Biochemist: The binder covers a broad, mostly greasy surface on our target, an alpha/beta fold hydrolase from Pseudomonadota. That surface includes a strand near the target's N-terminus, which pairs with a binder strand, and neighboring helices dotted with charge. All structures and rankings here are computed, and only experiments could confirm them.
The target sequence: MTRLALFDTSARPDTEEAARRRRGLMALTRTGQFRGVTPRLLPSLLHPDAVEGPLGHEVRAMADRVGREAFLRQQLAILQRPDSRPMLPEIRLPTLVAVGERDILTPPELAEEIAAGIPGARLERIAQSGHLPTMEQPAAAAALMRGWLAG
The starting binder, our first incumbent: FKNALEISVDFDAEPEQALRKVWERLLERTKETATPEAFAAKVKIRLDGEIKTVYIVMDVELPGQ

In silico complex, binder last:
């Protein structure tokens, strides 16, 4: 049986205001020096406990390797996301919705919305994690998946 | 999910690394495409000697400056 697992995501498209901010950021990236994920931005991704440690350094290194072009593609992909909320009731796959409790980019309220829309969906919050639970709390994320896949 | 990335991972061998592998593969996918499908993978998971298929969606956004 095929299943669906959603981590730290949203069923909503950008608001007009969010889209304007994103396009502005993209324009600055095209015309300025791309710096990846700076120390100022890292708290928006990671739980505060991880920001100053090895994971914070690793995330910054990943962003540098990804580069300006991939960053711009990520932003464009987000801008193109449709409103998926009308489709949620039509999903019949067994579904897990997981979110880092401290996620700033896609806060737990967005995960709650997804789980409420999908029949039978299981909602899990991952303590001590921000946007990247697969890296911030790998044991907790794996345990959730293992328990859910066994049931 | 017609164009979703296809990955195989082994939860029996490396459960903590499996989901990170998916995330890293999706991040690499953003070098190739700028569509929302870049956030989804069709994953074959080995667990307890069985293969389970899971579509996994992760927002692999790294905010930049």
Take the first variant: L to F at position 47, on a binder strand against the target's R146 and L149, plus E to N at position 61, in a loop where E61 forms a salt bridge with the target's R22. What happens?

Structural biologist: It ranks level with the incumbent, which stays. F47 keeps both contacts and adds the target's A150. N61 gives up the salt bridge but hydrogen-bonds to the target's Q75 and still touches I78. The new contacts may offset the lost charge pair.

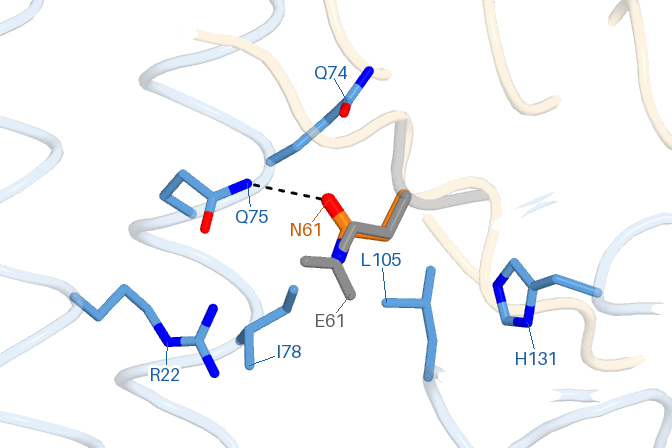
E to N at position 61, old side chain gray and new one orange, with the target's R22, Q75 and I78 in blue. In every panel, a dashed line is a polar contact in that particular model; the text counts only contacts that most of the models share.

Biochemist: Next is D to L at position 59, alone. This loop residue has a salt bridge with the target's R81 and a hydrogen bond to T9.

Structural biologist: No real change in rank, so the incumbent holds. L59 loses both polar links, yet it still packs on T9, and its backbone still hydrogen-bonds to the target's H131. Greasy contact probably makes up for the lost charge.

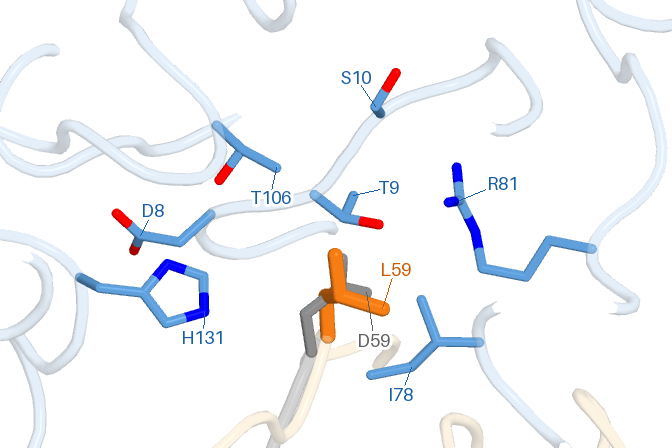
D to L at position 59, near the target's T9, R81 and H131.

Biochemist: Now W to F at position 23, on helix 1, facing the target's M62, L132 and M135.

Structural biologist: This variant ranks about the same, and the incumbent stays. F23 touches the same three residues, so a smaller aromatic ring seems enough to fill the spot.

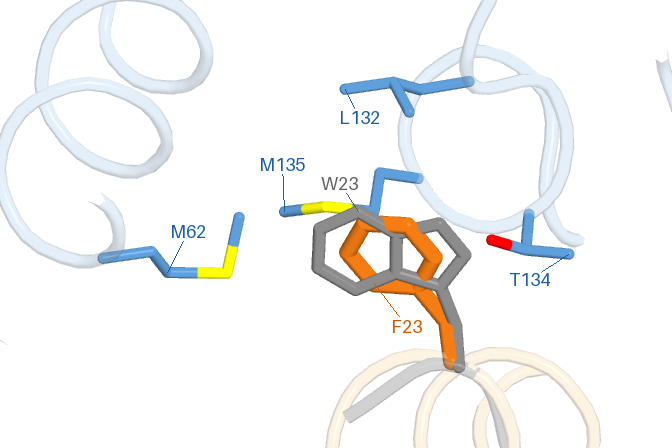
W to F at position 23, beside the target's M62, L132 and M135.

Biochemist: Two edits together: F to Y at position 39, a loop residue on the target's A77 and I78, and V to E at position 54, on strand 3 against R3, L4 and W148.

Structural biologist: The pair ranks worse and is dropped. Y39 only grazes its neighbors. E54 hydrogen-bonds to the target's W148 but loses L4, and the adjacent T53 loses its backbone pairing with R3. A charged side chain probably suits this largely greasy spot poorly, though the two edits can't be separated.

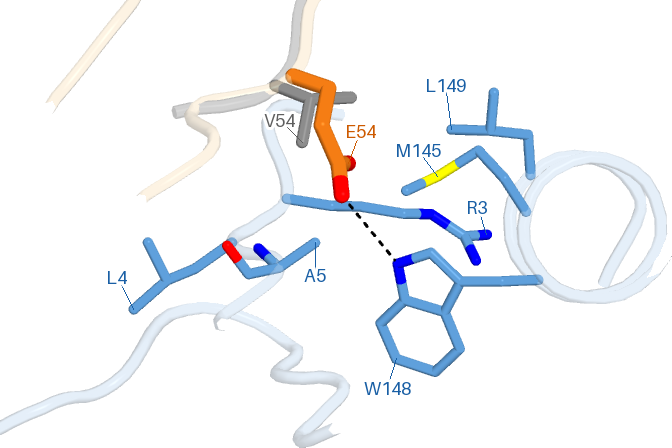
V to E at position 54, with the target's R3, L4 and W148.

Biochemist: What about N to G at position 3, a loop residue with no steady target contact, with F to L at position 11, a loop residue packed on the target's A142 and M145?

Structural biologist: It ranks better and becomes the incumbent. L11 keeps both contacts and its backbone hydrogen bond to the target's R146, while the neighboring D12 gains a salt bridge with R146. That added charge pair may help, but G3 came along too, so neither edit earns sole credit.

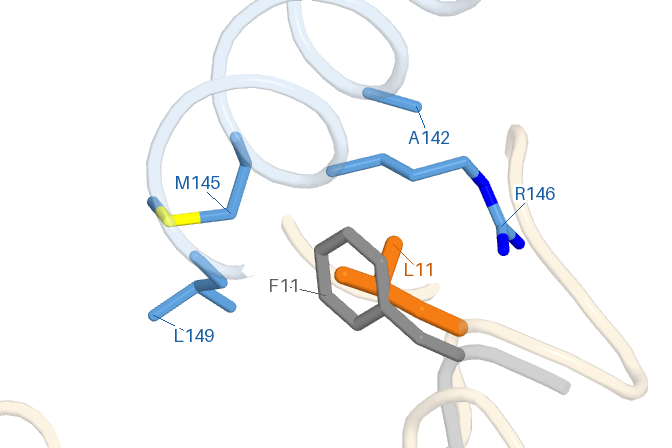
F to L at position 11, with the target's A142, M145 and R146.

Biochemist: On that new incumbent, E to Y at position 16, on helix 1 by the target's A139, and V to A at position 54.

Structural biologist: The variant is predicted to bind more weakly, so the incumbent stays. Y16 gains contact with the target's P138, but A54 merely brushes T2, R3 and L149. Alanine is probably too small to fill the space valine does, although Y16 could share the blame.

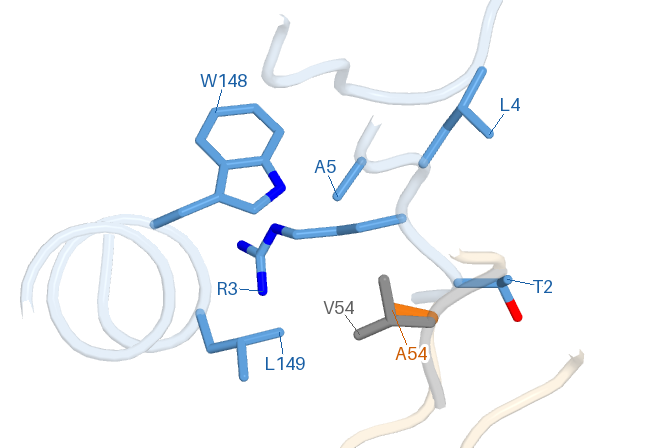
V to A at position 54, near the target's R3, L4 and W148.

Biochemist: Then try larger side chains: L to W at position 11 and V to F at position 54.

Structural biologist: Together they rank lower than the incumbent, which remains. W11 still packs on A142 and M145, but its backbone bond to R146 disappears, as does D12's salt bridge. F54 trades L4 and W148 for M145 and L149. Bulk may be disturbing the fit at one site or both.

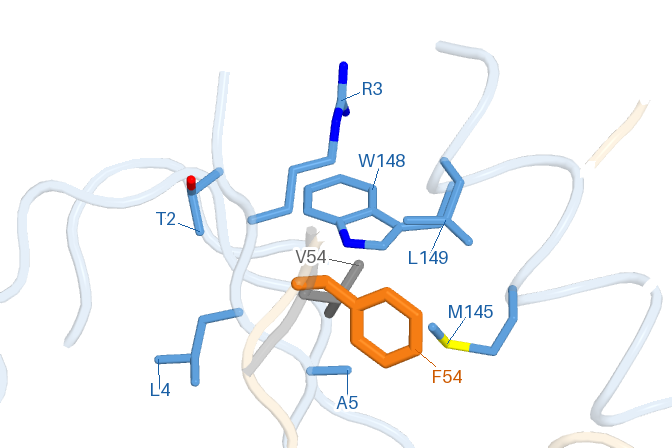
V to F at position 54, with the target's R3, M145 and L149.

Biochemist: I to V at position 56, on strand 3 against the target's F7, with E to T at position 61?

Structural biologist: The ranking barely moves, and the incumbent stays. V56 still packs on F7. T61 loses the salt bridge with the target's R22 but keeps I78, so that charge pair again looks dispensable.

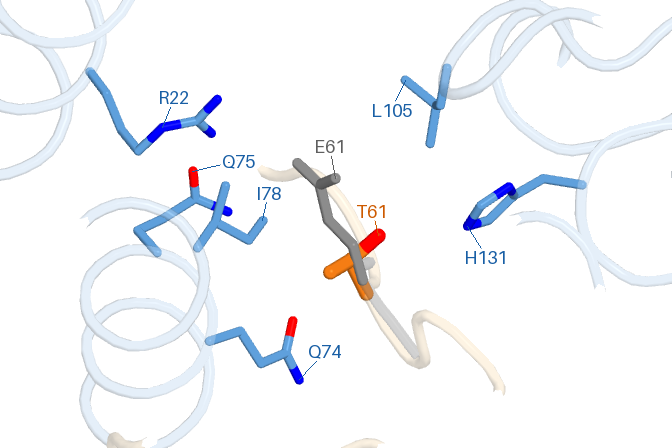
E to T at position 61, by the target's R22 and I78.

Biochemist: T to I at position 30, on helix 1, where T30 hydrogen-bonds to the target's Q74, combined with V to A at position 54.

Structural biologist: That combination is predicted to diminish binding, and it isn't kept. I30 still packs on Q74 without the hydrogen bond, while A54 retains only R3 of valine's three contacts. The lost greasy contact at 54 is a plausible cause, but not an isolated one.

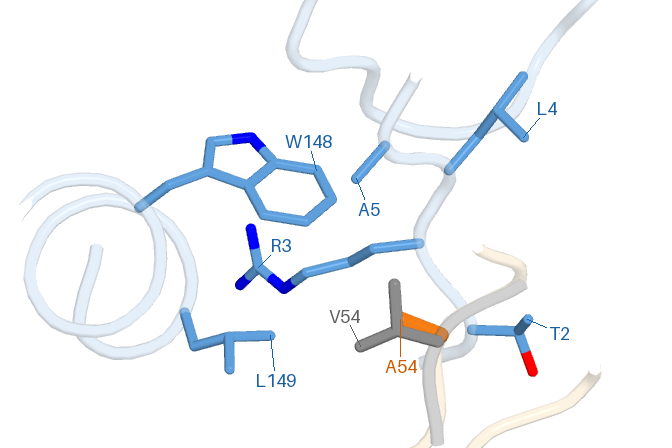
V to A at position 54, beside the target's R3, L4 and W148.

Biochemist: Let's return to W to F at position 23, alone, now on the incumbent with G3 and L11.

Structural biologist: Here it ranks better, and it becomes the incumbent. F23 again keeps M62, L132 and M135. The contacts don't explain why the same edit made no difference on the starting design.

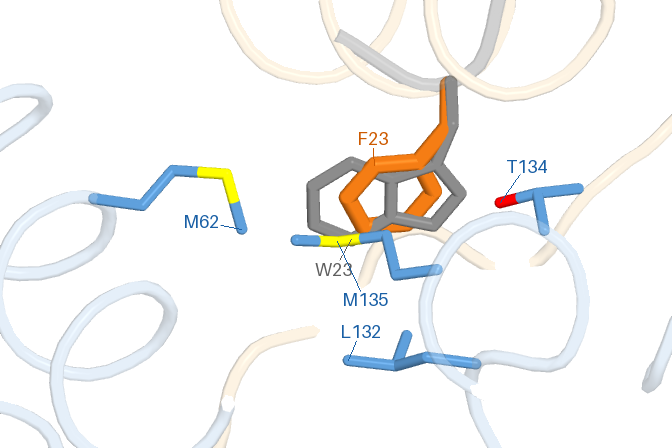
W to F at position 23, with the target's M62, L132 and M135.

Biochemist: R to Y at position 20, on helix 1, where R20 forms a salt bridge with the target's E58 and packs on M135, plus E to D at position 28, a helix residue just grazing V66.

Structural biologist: This one ranks far worse, and the incumbent stands. Y20 swaps the salt bridge for contact with M62 and keeps M135, while D28 has no steady contact. The contacts alone don't account for so large a drop, or say which edit drives it.

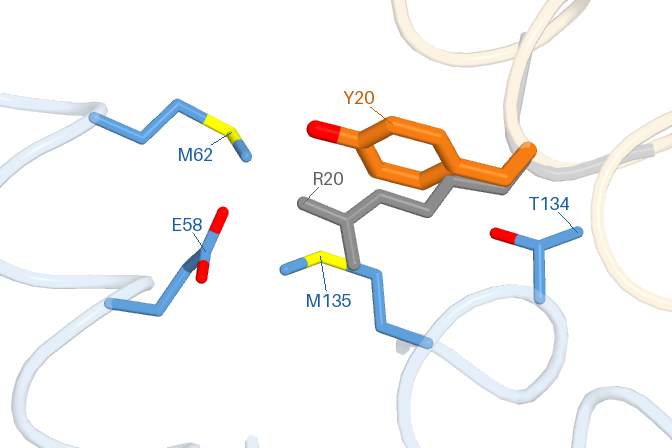
R to Y at position 20, near the target's E58, M62 and M135.

Biochemist: F to M at position 1, a loop residue on the target's L4, with D to L at position 59 once more?

Structural biologist: The pair is predicted to bind more tightly and becomes the incumbent. M1 loses its steady contact. L59 gives up the polar links to T9 and R81 but keeps its packing on T9 and its backbone bond to H131. Removing a charge may suit the greasy contact, yet L59 alone changed nothing earlier, so the gain can't be assigned.

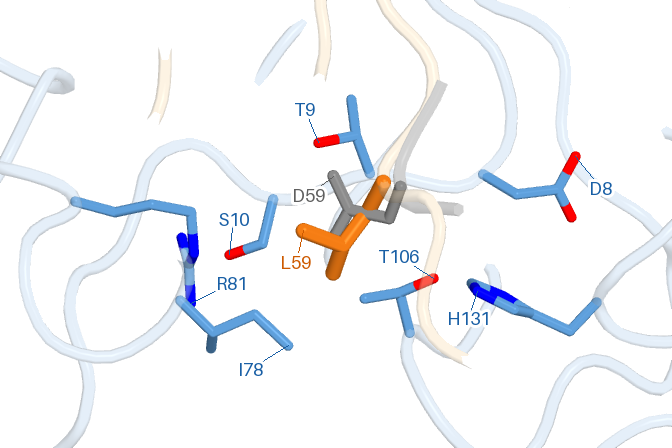
D to L at position 59, with the target's T9, R81 and H131.

Biochemist: L to W at position 11 again, this time with E to W at position 61.

Structural biologist: It ranks worse, leaving the incumbent in place. W61 spreads over the target's Q74, Q75, I78 and L105, but W11 again loses the backbone bond to R146, and D12's salt bridge goes too. Extra aromatic contact evidently doesn't guarantee a better prediction.

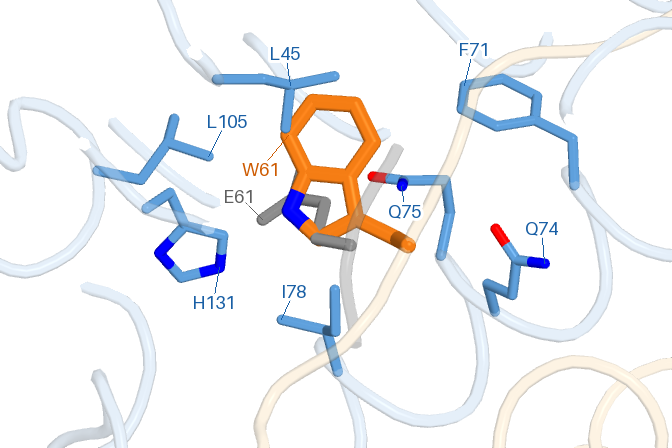
E to W at position 61, among the target's Q74, Q75, I78 and L105.

Biochemist: How does L to D at position 11 fare with V to W at position 54?

Structural biologist: Far worse, so the incumbent stays. D11 has no steady target contact, whereas W54 touches more residues than valine did, including A5, M145 and L149. A charge is probably a poor match for the greasy A142 and M145, but W54 may contribute to the loss.

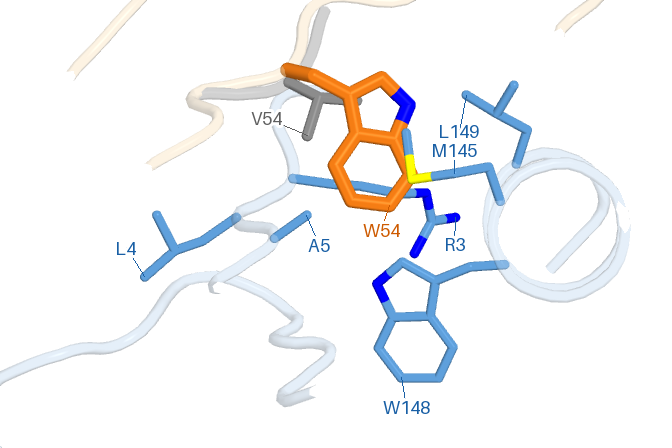
V to W at position 54, with the target's R3, L4, M145 and W148.

Biochemist: R to A at position 20, and Y to R at position 55, on strand 3, where Y55 packs on the target's T2?

Structural biologist: They leave the ranking about where it was, with no change of incumbent. A20 loses the salt bridge with E58 and only skims M135. R55 moves from T2 to L4 while its backbone still pairs with R3 and A5. So losing R20's salt bridge need not be costly, and that loss alone is a weak explanation for the Y20 result.

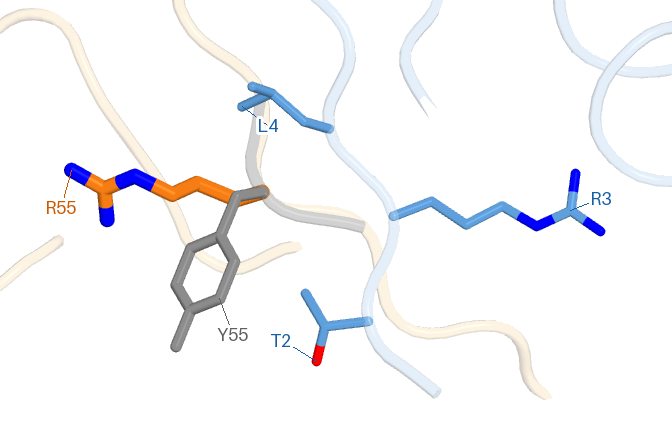
Y to R at position 55, beside the target's T2, R3 and L4.

Biochemist: F to L at position 39, with V to F at position 54.

Structural biologist: This variant ranks lower, and the incumbent holds. L39 keeps the target's R81 but loses A77 and I78. F54 picks up A5, M145 and L149 at the expense of L4 and W148, while L11 and I45 lose M145. The larger ring may be crowding its neighbors, though L39 is a second suspect.

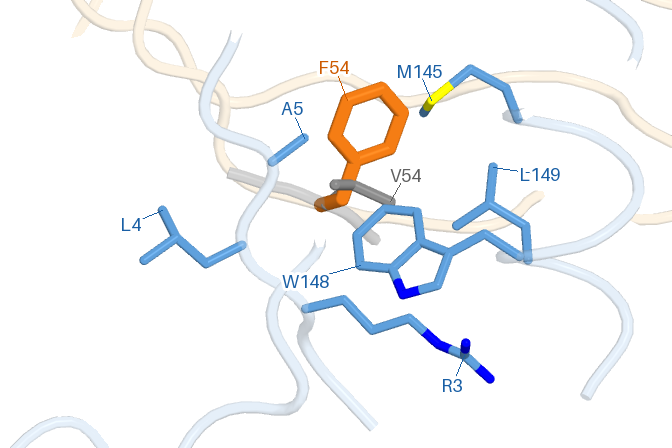
V to F at position 54, with the target's R3, L4, M145 and W148.

Biochemist: And T to V at position 30, alone?

Structural biologist: It's a near tie, so the incumbent stays. V30 keeps Q74 and adds the target's A70, while A34 loses its backbone pairing with A77. The gain and the loss may roughly cancel.

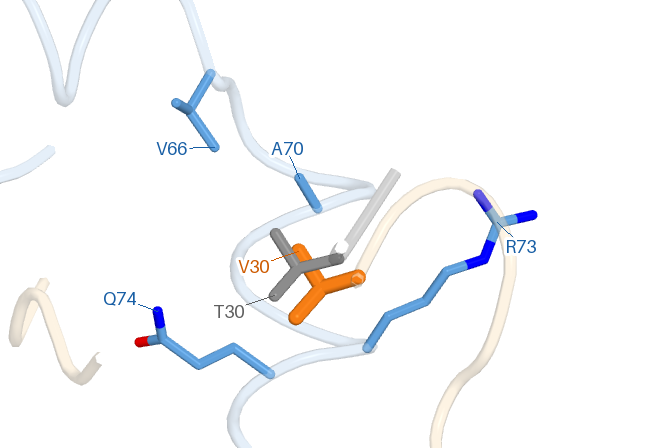
T to V at position 30, near the target's A70 and Q74.

Biochemist: Which design is the overall best, then?

Structural biologist: The one that carries M1, G3, L11, F23 and L59. It ranks far better than the start, with a confidently predicted interface.
The final binder: MKGALEISVDLDAEPEQALRKVFERLLERTKETATPEAFAAKVKIRLDGEIKTVYIVMLVELPGQ

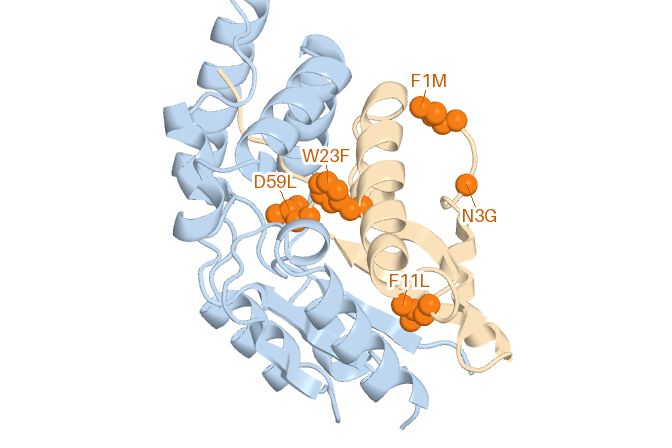
The whole final complex, target pale blue and binder pale orange, with the side chains that differ from the start as orange spheres.

Biochemist: So what does this target want from a binder?

Structural biologist: The predictions favor a mid-sized greasy side chain at 11, against A142 and M145; tryptophan and aspartate there appear only in losing pairs. Keep valine at 54, against R3, L4 and W148: alanine, glutamate, phenylalanine and tryptophan all rank worse, though always with a second edit. At 23, phenylalanine is enough for M62, L132 and M135. Leucine at 59 is at least tolerated beside T9. Keep phenylalanine at 39 on A77 and I78, with the caution that both replacements came alongside changes at 54. Strand 3 should keep its backbone pairing with R3, A5 and F7. The salt bridges from 20 to E58 and from 61 to R22 look replaceable, but avoid tyrosine at 20 paired with aspartate at 28. Above all, avoid putting charge into the greasy patches, or assuming that a bigger side chain will improve the predicted ranking.